A tryptophan on one of the target's strands lay in the middle of the binding site, with a tyrosine beside it and acidic residues and histidines nearby. The target was a Cupin 2 conserved barrel domain-containing protein from the Parcubacteria group, and the binder was a nanobody. Every structure and binding effect described here came from computation, not experiment.

Target sequence: MESKEQKIEELKQKGYDPVYVWDAEPNEEDPDHTHPFDTHLIILGGEIEIRMENKSIILQSGNVIDILREKVHYGKAGIQGCRYIVAEKH

Starting nanobody: QVQLQESGGGLVQAGGSLRLSCAASGTISSLKRMGWYRQAPGKERELVAGISSSGSTKYADSVKSRFTISRDNAKNTVYLQMNSLKPEDTAVYYCAAFEGTLGAGGYWGQGTQVTVSS

Co-folded model of the target and the binder:
Amino acid sequence: MESKEQKIEELKQKGYDPVYVWDAEPNEEDPDHTHPFDTHLIILGGEIEIRMENKSIILQSGNVIDILREKVHYGKAGIQGCRYIVAEKH
Amino acid sequence: QVQLQESGGGLVQAGGSLRLSCAASGTISSLKRMGWYRQAPGKERELVAGISSSGSTKYADSVKSRFTISRDNAKNTVYLQMNSLKPEDTAVYYCAAFEGTLGAGGYWGQGTQVTVSS
């Protein structure tokens, strides 16, 4: 099992910058939106729902998702919040 | 588009204080959260203190009771009061602002160096 430090180093080697940890509060919700960059999320704890291409998925600790640039997506943190690594590739 | 301008960094002796300022301009009405991150060479940016649009604050454990984040809405400026500084606080400090509540897509300042000598 990779440490957080190993995961962050691998992301930086792949060209992700910045890389940081986010703590979403319970039930925080962002409506459909896009970013002009690729996003990689690694869930560290709690839950977050991500919806894109008319599909919703609940992500929990250890789960990973790539949200490619200009992909419309929605997010909602679970009732206990969610903590995850955010990596952006501009 | 949001622009962030940090100021207030510098060299200070251990035990001293500094106050960082971050002025936001541009399309700032959409910002949900602002905060301060710091970065040592080769490491990820670490949250130091954050403040939401509702005024809720959070702090890294390593800075609790020593640092205070505040916001002046009239000036669109966020401050970080840093007291009882330690050599371990030495880093580049970045102001960041986010339009969403779930991270990603932040605006970042250029960074301001804080150096704490022993």
């Amino acid at each position: 099992m990779e440490s957080k430090e190993q995961k962050i180093e691998e992301l930086k080697q792949k060209g992700y910058d910045p890389v940081y940890v986010w703590d979403a509060e319970p039930n925080e919700e962002d409506p459909d939106h896009t970013h002009p960059f690729d996003t990689h999320l690694i869930i560290l704890g709690g839950e977050i729902e991500i919806r894109m291409e008319n599909k919703s998925i609940i992500l929990q600790s250890g789960n990973v998702i790539d949200i490619l640039r200009e992909k419309v997506h929605y997010g909602k943190a679970g009732i206990q919040g969610c903590r995850y690594i955010v990596a952006e590739k501009h | 588009q949001v622009q962030l301008q940090e100021s207030g960094g510098g060299l200070v002796q251990a035990g001293g204080s500094l106050r960082l300022s971050c002025a936001a301009s541009g399309t700032i009405s959409s910002l949900k959260r602002m905060g301060w991150y710091r970065q040592a060479p080769g490491k990820e940016r670490e949250l130091v203190a954050g403040i939401s649009s509702s005024g809720s604050t959070k702090y890294a454990d390593s800075v609790k009771s020593r640092f205070t984040i505040s916001r002046d809405n009239a000036k669109n400026t966020v401050y970080l009061q840093m007291n009882s500084l330690k050599p371990e606080d030495t880093a580049v400090y970045y102001c960041a602002a986010f339009e969403g509540t779930l991270g990603a897509g932040g605006y970042w300042g250029q960074g301001t160096q804080v150096t704490v000598s022993s």

Residues were numbered sequentially along each chain, not by an antibody scheme. The nanobody's CDR3 loop lay across target Trp22, Tyr20 and Asp30, while CDR1, CDR2 and the framework added further contacts.

The first mutant changed CDR1 arginine 33 to lysine. The arginine had rested on target Trp22 and formed a salt bridge with Glu28. The mutant was predicted to bind better and became the best design so far. Lysine kept the positive charge and both interactions, so the contacts did not explain the gain.

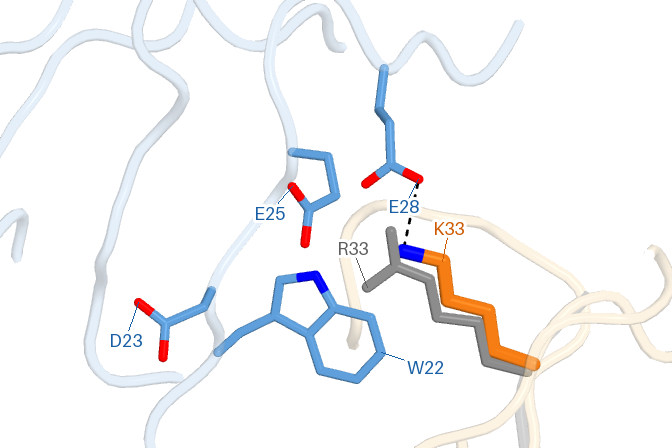
Arginine 33 (gray) to lysine (orange), with target Trp22, Asp23, Glu25 and Glu28 in blue. Throughout, dashed lines are the polar contacts of just the one model drawn; a bond that most other predictions lack is treated as absent in the text.

In CDR3, glycine 103 to methionine altered a residue that had only grazed target Tyr20, Trp22 and Tyr84. The replacement was expected to hurt greatly and was dropped. Methionine made little contact itself, and binder Ala104 and Gly105 lost their backbone hydrogen bonds to target Tyr20 and Glu88. The added side chain probably displaced the loop.

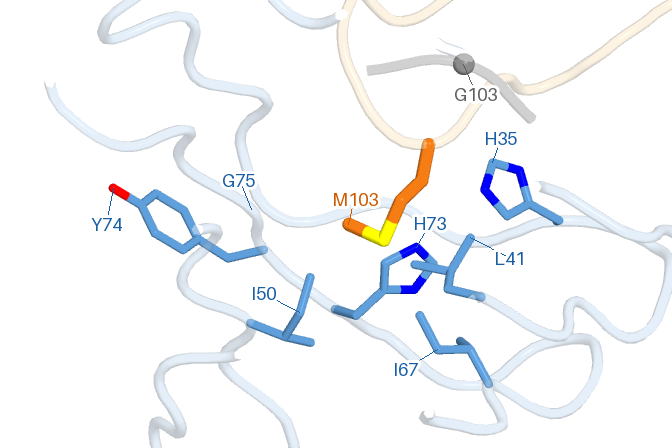
Glycine 103 to methionine, near target His35, Leu41, Ile67 and His73.

Leucine 102 to glutamate came with glycine 106 to proline. The leucine had nestled against target Glu28, Asp30, Ile48 and Gly75, its backbone hydrogen-bonded to Asp30 and Tyr84, while the glycine had brushed Glu88. Predicted binding was far worse, and neither change was kept. The mutant could not be placed reliably on the target. A carboxylate among acidic residues or a backbone constrained by proline could have been responsible.

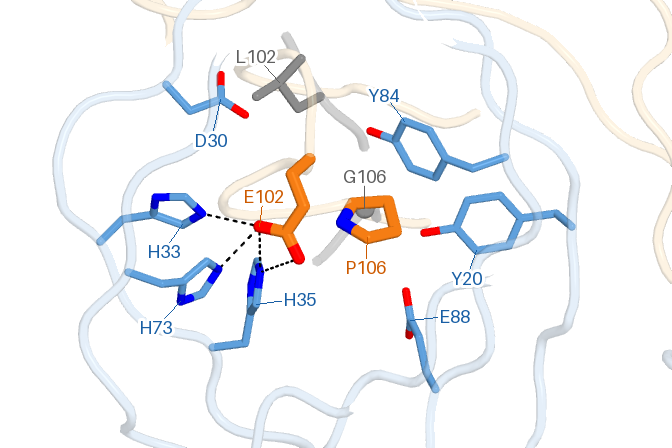
Leucine 102 to glutamate and glycine 106 to proline, with target Tyr20, Asp30, Tyr84 and Glu88.

Another mutant combined leucine 31 to phenylalanine in CDR1 with threonine 101 to valine in CDR3. The leucine had made no lasting target contact; the threonine had touched target Glu28 and hydrogen-bonded to Asp30. The pair was expected to help, and both were carried forward. Phe31 also lacked steady contact. Val101 gave up the side-chain hydrogen bond, kept its backbone bonds to target Trp22 and Asp30, and extended its packing to Glu29. A methyl may have suited this surface better than a hydroxyl, although neither replacement was tested alone.

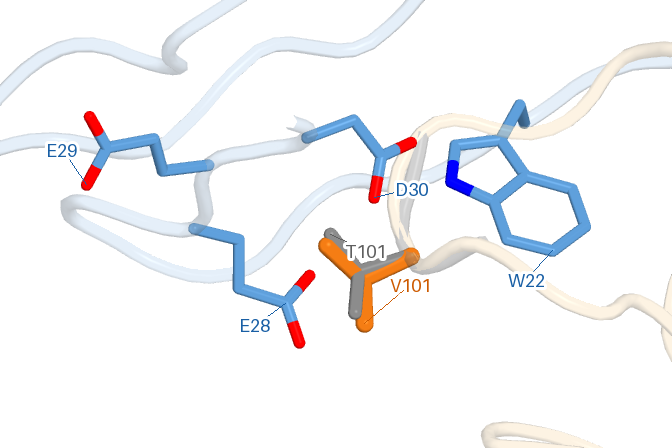
Threonine 101 to valine, with target Trp22, Glu28, Glu29 and Asp30.

Leucine 102 to lysine was paired with alanine 104 to valine. The leucine had reached target Ile48, and the alanine had touched His35 and bonded to Tyr20 through its backbone. This mutant was predicted to bind far worse and was discarded. Lys102 gained a salt bridge to target Asp30 but left Ile48 and Glu28, while Val104 touched more residues but lost the Tyr20 bond. The new contacts apparently did not repay those surrendered.

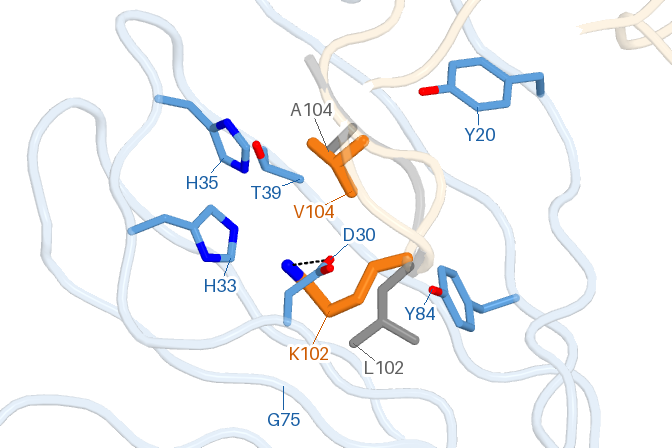
Leucine 102 to lysine and alanine 104 to valine, with target Tyr20, Asp30, His33 and His35.

Lysine 33 to arginine and valine 101 to threonine restored two starting residues while retaining Phe31. The lysine had contacted target Trp22 and Glu28, and the valine had lain against Glu28 and Glu29. The reversal was expected to hurt, so Lys33 and Val101 stayed. Arginine added a hydrogen bond to the backbone of target Asp23, and threonine regained its bond to Asp30 but lost Glu29. Extra hydrogen bonds thus did not ensure better predicted binding, perhaps because polar groups must shed water to form them.

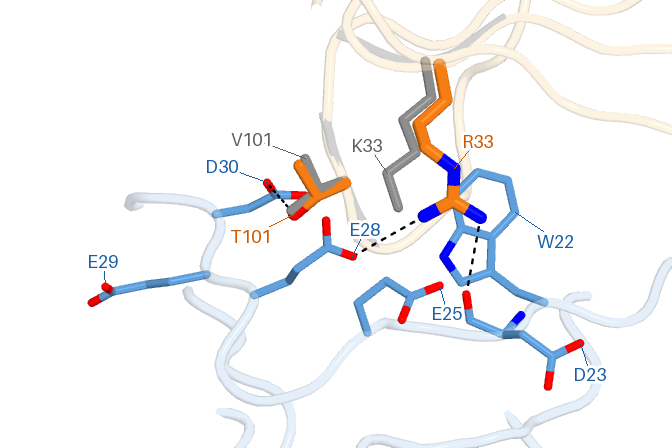
Lysine 33 to arginine and valine 101 to threonine, with target Trp22, Asp23, Glu28 and Asp30.

Glycine 100 to alanine and glycine 103 to aspartate added side chains where CDR3 had only skimmed the target, at Asp30 and the aromatic residues respectively. The prediction was for much worse binding, and both were rejected. Ala100 met target His33. Asp103 hydrogen-bonded to His33, His35 and His73 but sat close to the target's Asp30, and framework contacts with Val19 and Val21 were lost. Charge repulsion and a shifted pose were plausible causes.

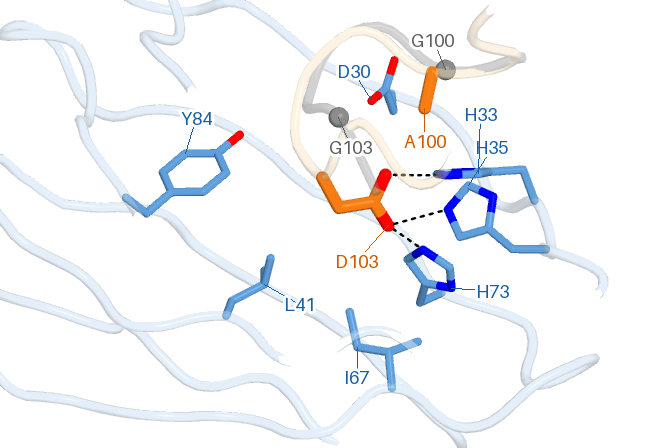
Glycine 100 to alanine and glycine 103 to aspartate, with the earlier binder overlaid on the new pose near target Asp30, His33, His35 and His73.

Leucine 102 to asparagine accompanied glycine 105 to threonine. The leucine had occupied the patch around target Ile48 and Gly75, and the glycine's backbone had bonded to Glu88. Together they were expected to hurt badly and were not retained. No dependable binding pose emerged, so lost hydrophobic packing and crowding at position 105 remained conjectures.

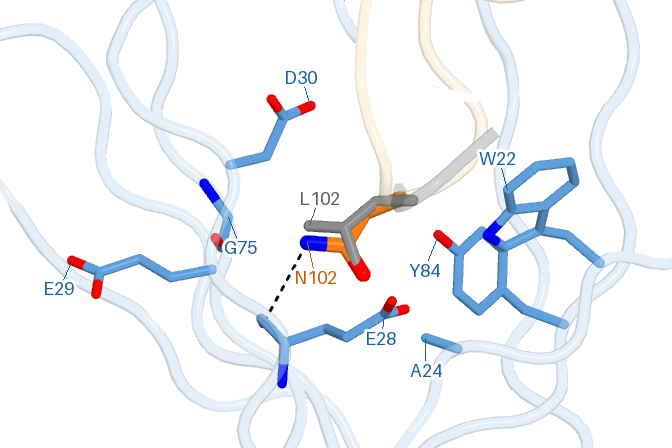
Leucine 102 to asparagine, with target Glu28, Asp30, Gly75 and Tyr84.

The next mutant changed phenylalanine 98 to leucine and leucine 102 to glycine. The CDR3 phenylalanine had lain against target Tyr20 and Trp22, and Leu102 against Ile48 and its neighbours. It was predicted to bind far worse than the best design so far and was set aside. Its placement was uncertain, possibly because nonpolar surface had been removed at two anchoring points.

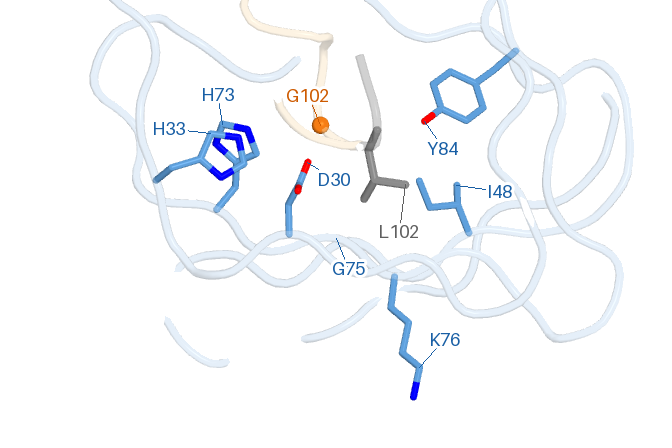
Leucine 102 to glycine, with the mutant superimposed on the earlier pose near target Asp30, Ile48, Gly75 and Tyr84.

Serine 53 to asparagine in CDR2 was tried with glycine 100 to leucine. The serine had no persistent partner, and the glycine had scarcely reached target Asp30. Predicted to bind better, this mutant became the best design so far. Asn53 made no steady contact either, whereas Leu100 settled against target Asp30 and His33. That added packing offered a plausible explanation, but the two replacements were never separated.

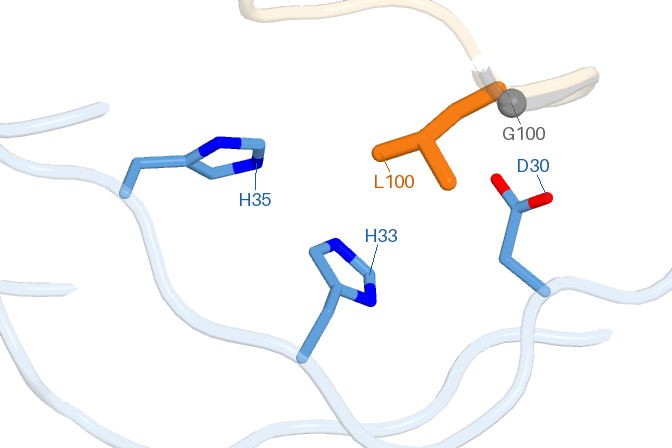
Glycine 100 to leucine, with target Asp30, His33 and His35.

Phenylalanine 98 to tyrosine added a hydroxyl to the ring that lay on target Tyr20 and Trp22. It was expected to hurt severely, and phenylalanine stayed. Tyrosine kept both contacts and hydrogen-bonded to Tyr20, but framework Glu44 lost its contact with target Val21, and framework Arg45 lost its packing on Tyr20 and backbone bond with Val21. Accommodating the hydroxyl may have pulled the framework away from this strand.

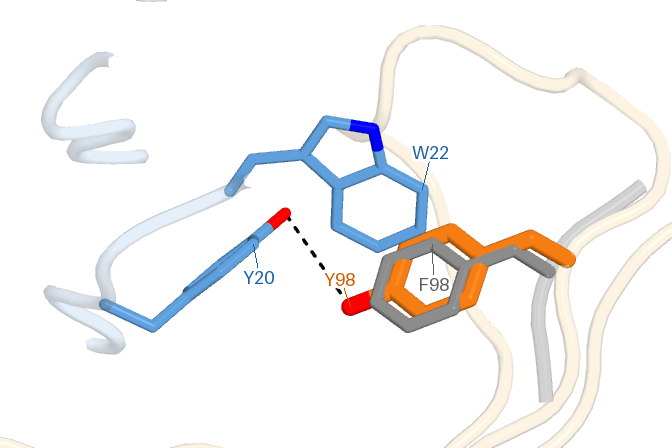
Phenylalanine 98 to tyrosine, with target Tyr20 and Trp22.

Lysine 58 to arginine was combined with phenylalanine 98 to leucine. The CDR2 lysine had bonded to the backbone of target Asp23 and formed a salt bridge with Glu25; the phenylalanine had spanned Tyr20 and Trp22. Binding was predicted to be far worse, and neither was adopted. Arg58 kept the hydrogen bond without the salt bridge, Leu98 reached only Trp22, and framework Arg45 and Trp108 lost contacts with target Val19 and Pro18. Leucine probably covered the aromatic pair less well, though either replacement could have contributed.

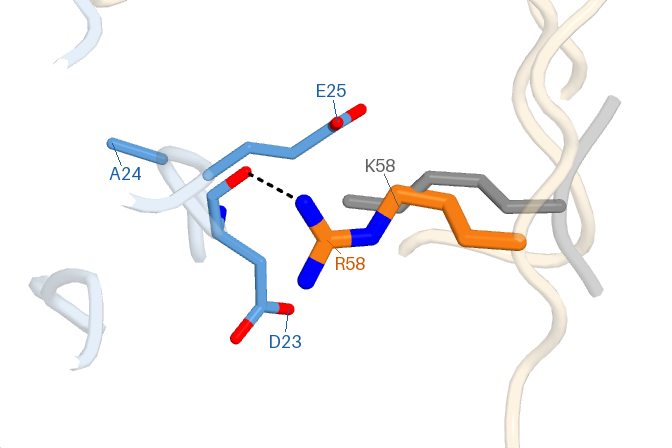
Lysine 58 to arginine, with target Asp23, Ala24 and Glu25.

Leucine 102 to aspartate and glycine 103 to threonine changed adjacent residues, one pressed against target Asp30 and Ile48, the other lightly touching the aromatics. This mutant was predicted to bind much worse and was abandoned. Without a trustworthy pose, repulsion from the target's acidic residues and lost glycine flexibility could only be suspected.

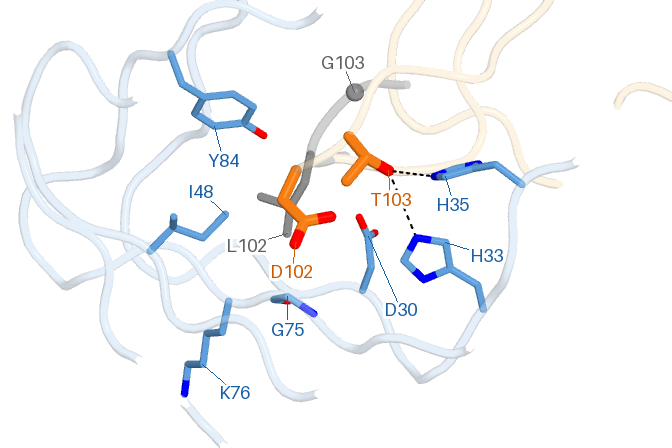
Leucine 102 to aspartate and glycine 103 to threonine, with target Asp30, His35, Ile48 and Tyr84.

Further along CDR3 came alanine 104 to serine and glycine 105 to serine. The alanine had contacted target His35 and Phe37, and the two backbones had bonded to Tyr20 and Glu88 respectively. The replacements were expected to hurt and were left out. Ser104 added a backbone bond to His35 but lost Phe37, and Ser105 lost the Glu88 bond. This stretch seemed to favor a small nonpolar residue followed by glycine.

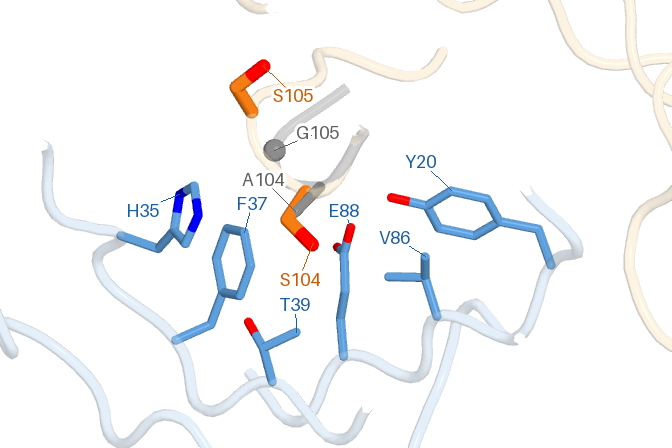
Alanine 104 to serine and glycine 105 to serine, with target Tyr20, His35, Phe37 and Glu88.

Leucine 102 to phenylalanine enlarged the side chain lying against target Glu28, Asp30, Ile48 and Gly75. Far worse binding was predicted, so leucine remained. The ring kept those contacts and added Ala24, Lys76 and Ala77, while binder Lys58 lost its bond to target Asp23. The extra bulk may have shifted the nanobody, but the contacts did not readily explain so large a penalty.

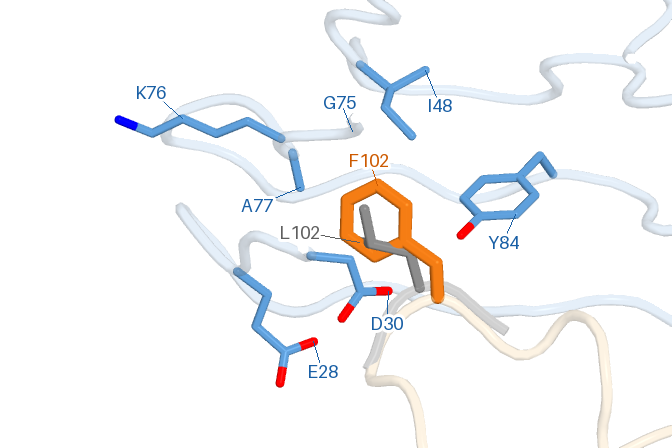
Leucine 102 to phenylalanine, with target Asp30, Ile48, Gly75, Lys76 and Ala77.

Glycine 103 to methionine was tried again, now alongside Phe31, Asn53, Leu100 and Val101. The glycine had still made only glancing contact with target Tyr20, Trp22 and Tyr84. As before, the replacement was expected to hurt greatly and was dropped. Methionine now rested on Trp22, but binder Ala104 again lost its bond to target Tyr20, and binder Lys58 and Val101 lost contacts too. The loop apparently still could not take this side chain without rearranging.

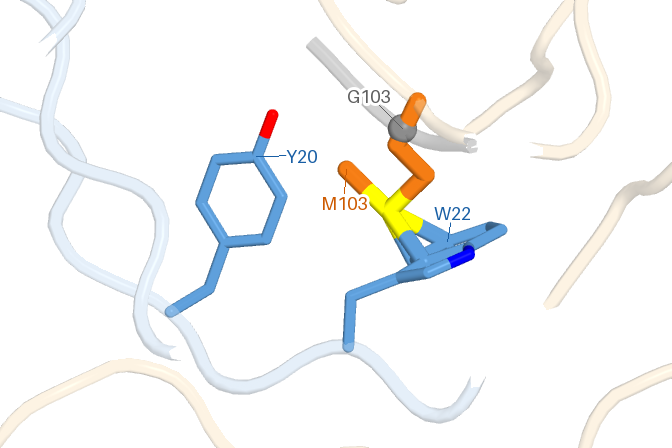
Glycine 103 to methionine, with target Tyr20 and Trp22.

Leucine 102 to tryptophan put an indole where leucine had met target Glu28, Asp30, Ile48 and Gly75. The mutant was predicted to bind far worse and was not kept. Tryptophan left Glu28, Ile48 and Gly75 for a surface including Leu41, Ile50, Ile67 and His73, and hydrogen-bonded to Asp30 and His33. It was probably too large for leucine's site, and its new contacts did not appear to compensate.

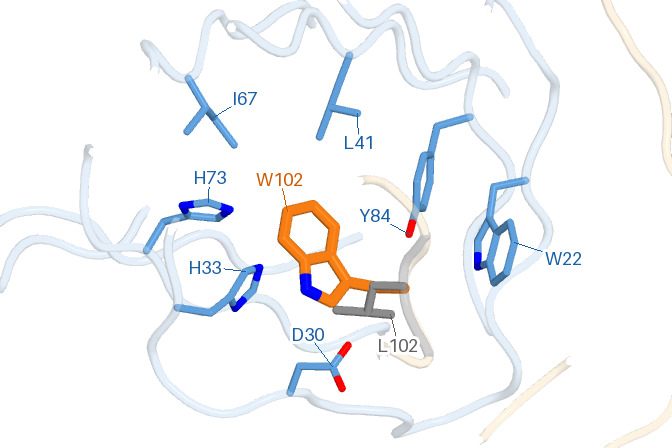
Leucine 102 to tryptophan, with target Asp30, His33, Leu41, Ile67 and His73.

The best design overall carried leucine 31 to phenylalanine, arginine 33 to lysine, serine 53 to asparagine, glycine 100 to leucine and threonine 101 to valine. It was predicted to bind far better than the starting nanobody, and its interface was modelled with confidence.

Final nanobody: QVQLQESGGGLVQAGGSLRLSCAASGTISSFKKMGWYRQAPGKERELVAGISNSGSTKYADSVKSRFTISRDNAKNTVYLQMNSLKPEDTAVYYCAAFELVLGAGGYWGQGTQVTVSS

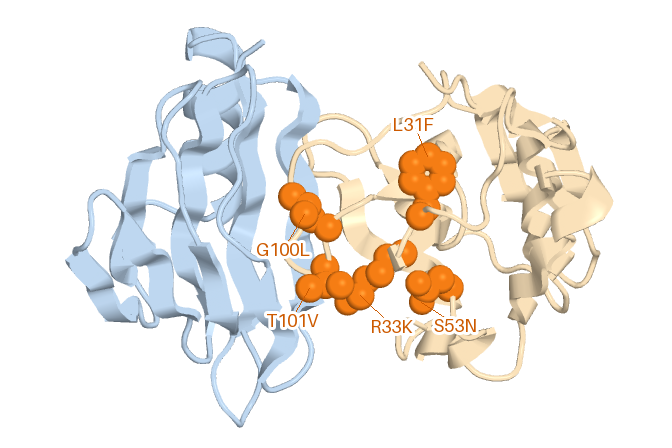
The final complex, with the target pale blue, the binder pale orange and side chains differing from the start as orange spheres.

The predictions favored a CDR3 that hydrogen-bonded through its backbone to target Tyr20, Trp22, Asp30, Tyr84 and Glu88 and carried nonpolar side chains of closely matched size. Binder position 102 called for leucine against target Ile48, and position 98 for phenylalanine across Tyr20 and Trp22. Glycine was preferred at 103, and paired replacements supported Leu100, Val101, Ala104 and Gly105. Around this core, binder Lys33 and Lys58 met target Glu28 and Glu25, while framework Glu44, Arg45 and Trp108 held the target strand from Pro18 to Val21.

The predictions disfavored aromatic rings at 102, methionine at 103 and a hydroxyl on the ring at 98. Every pair that made 102 charged, polar or glycine, or put a side chain on 103 or 105, also fared poorly. Added contacts were generally not expected to help when they came at the cost of existing backbone hydrogen bonds.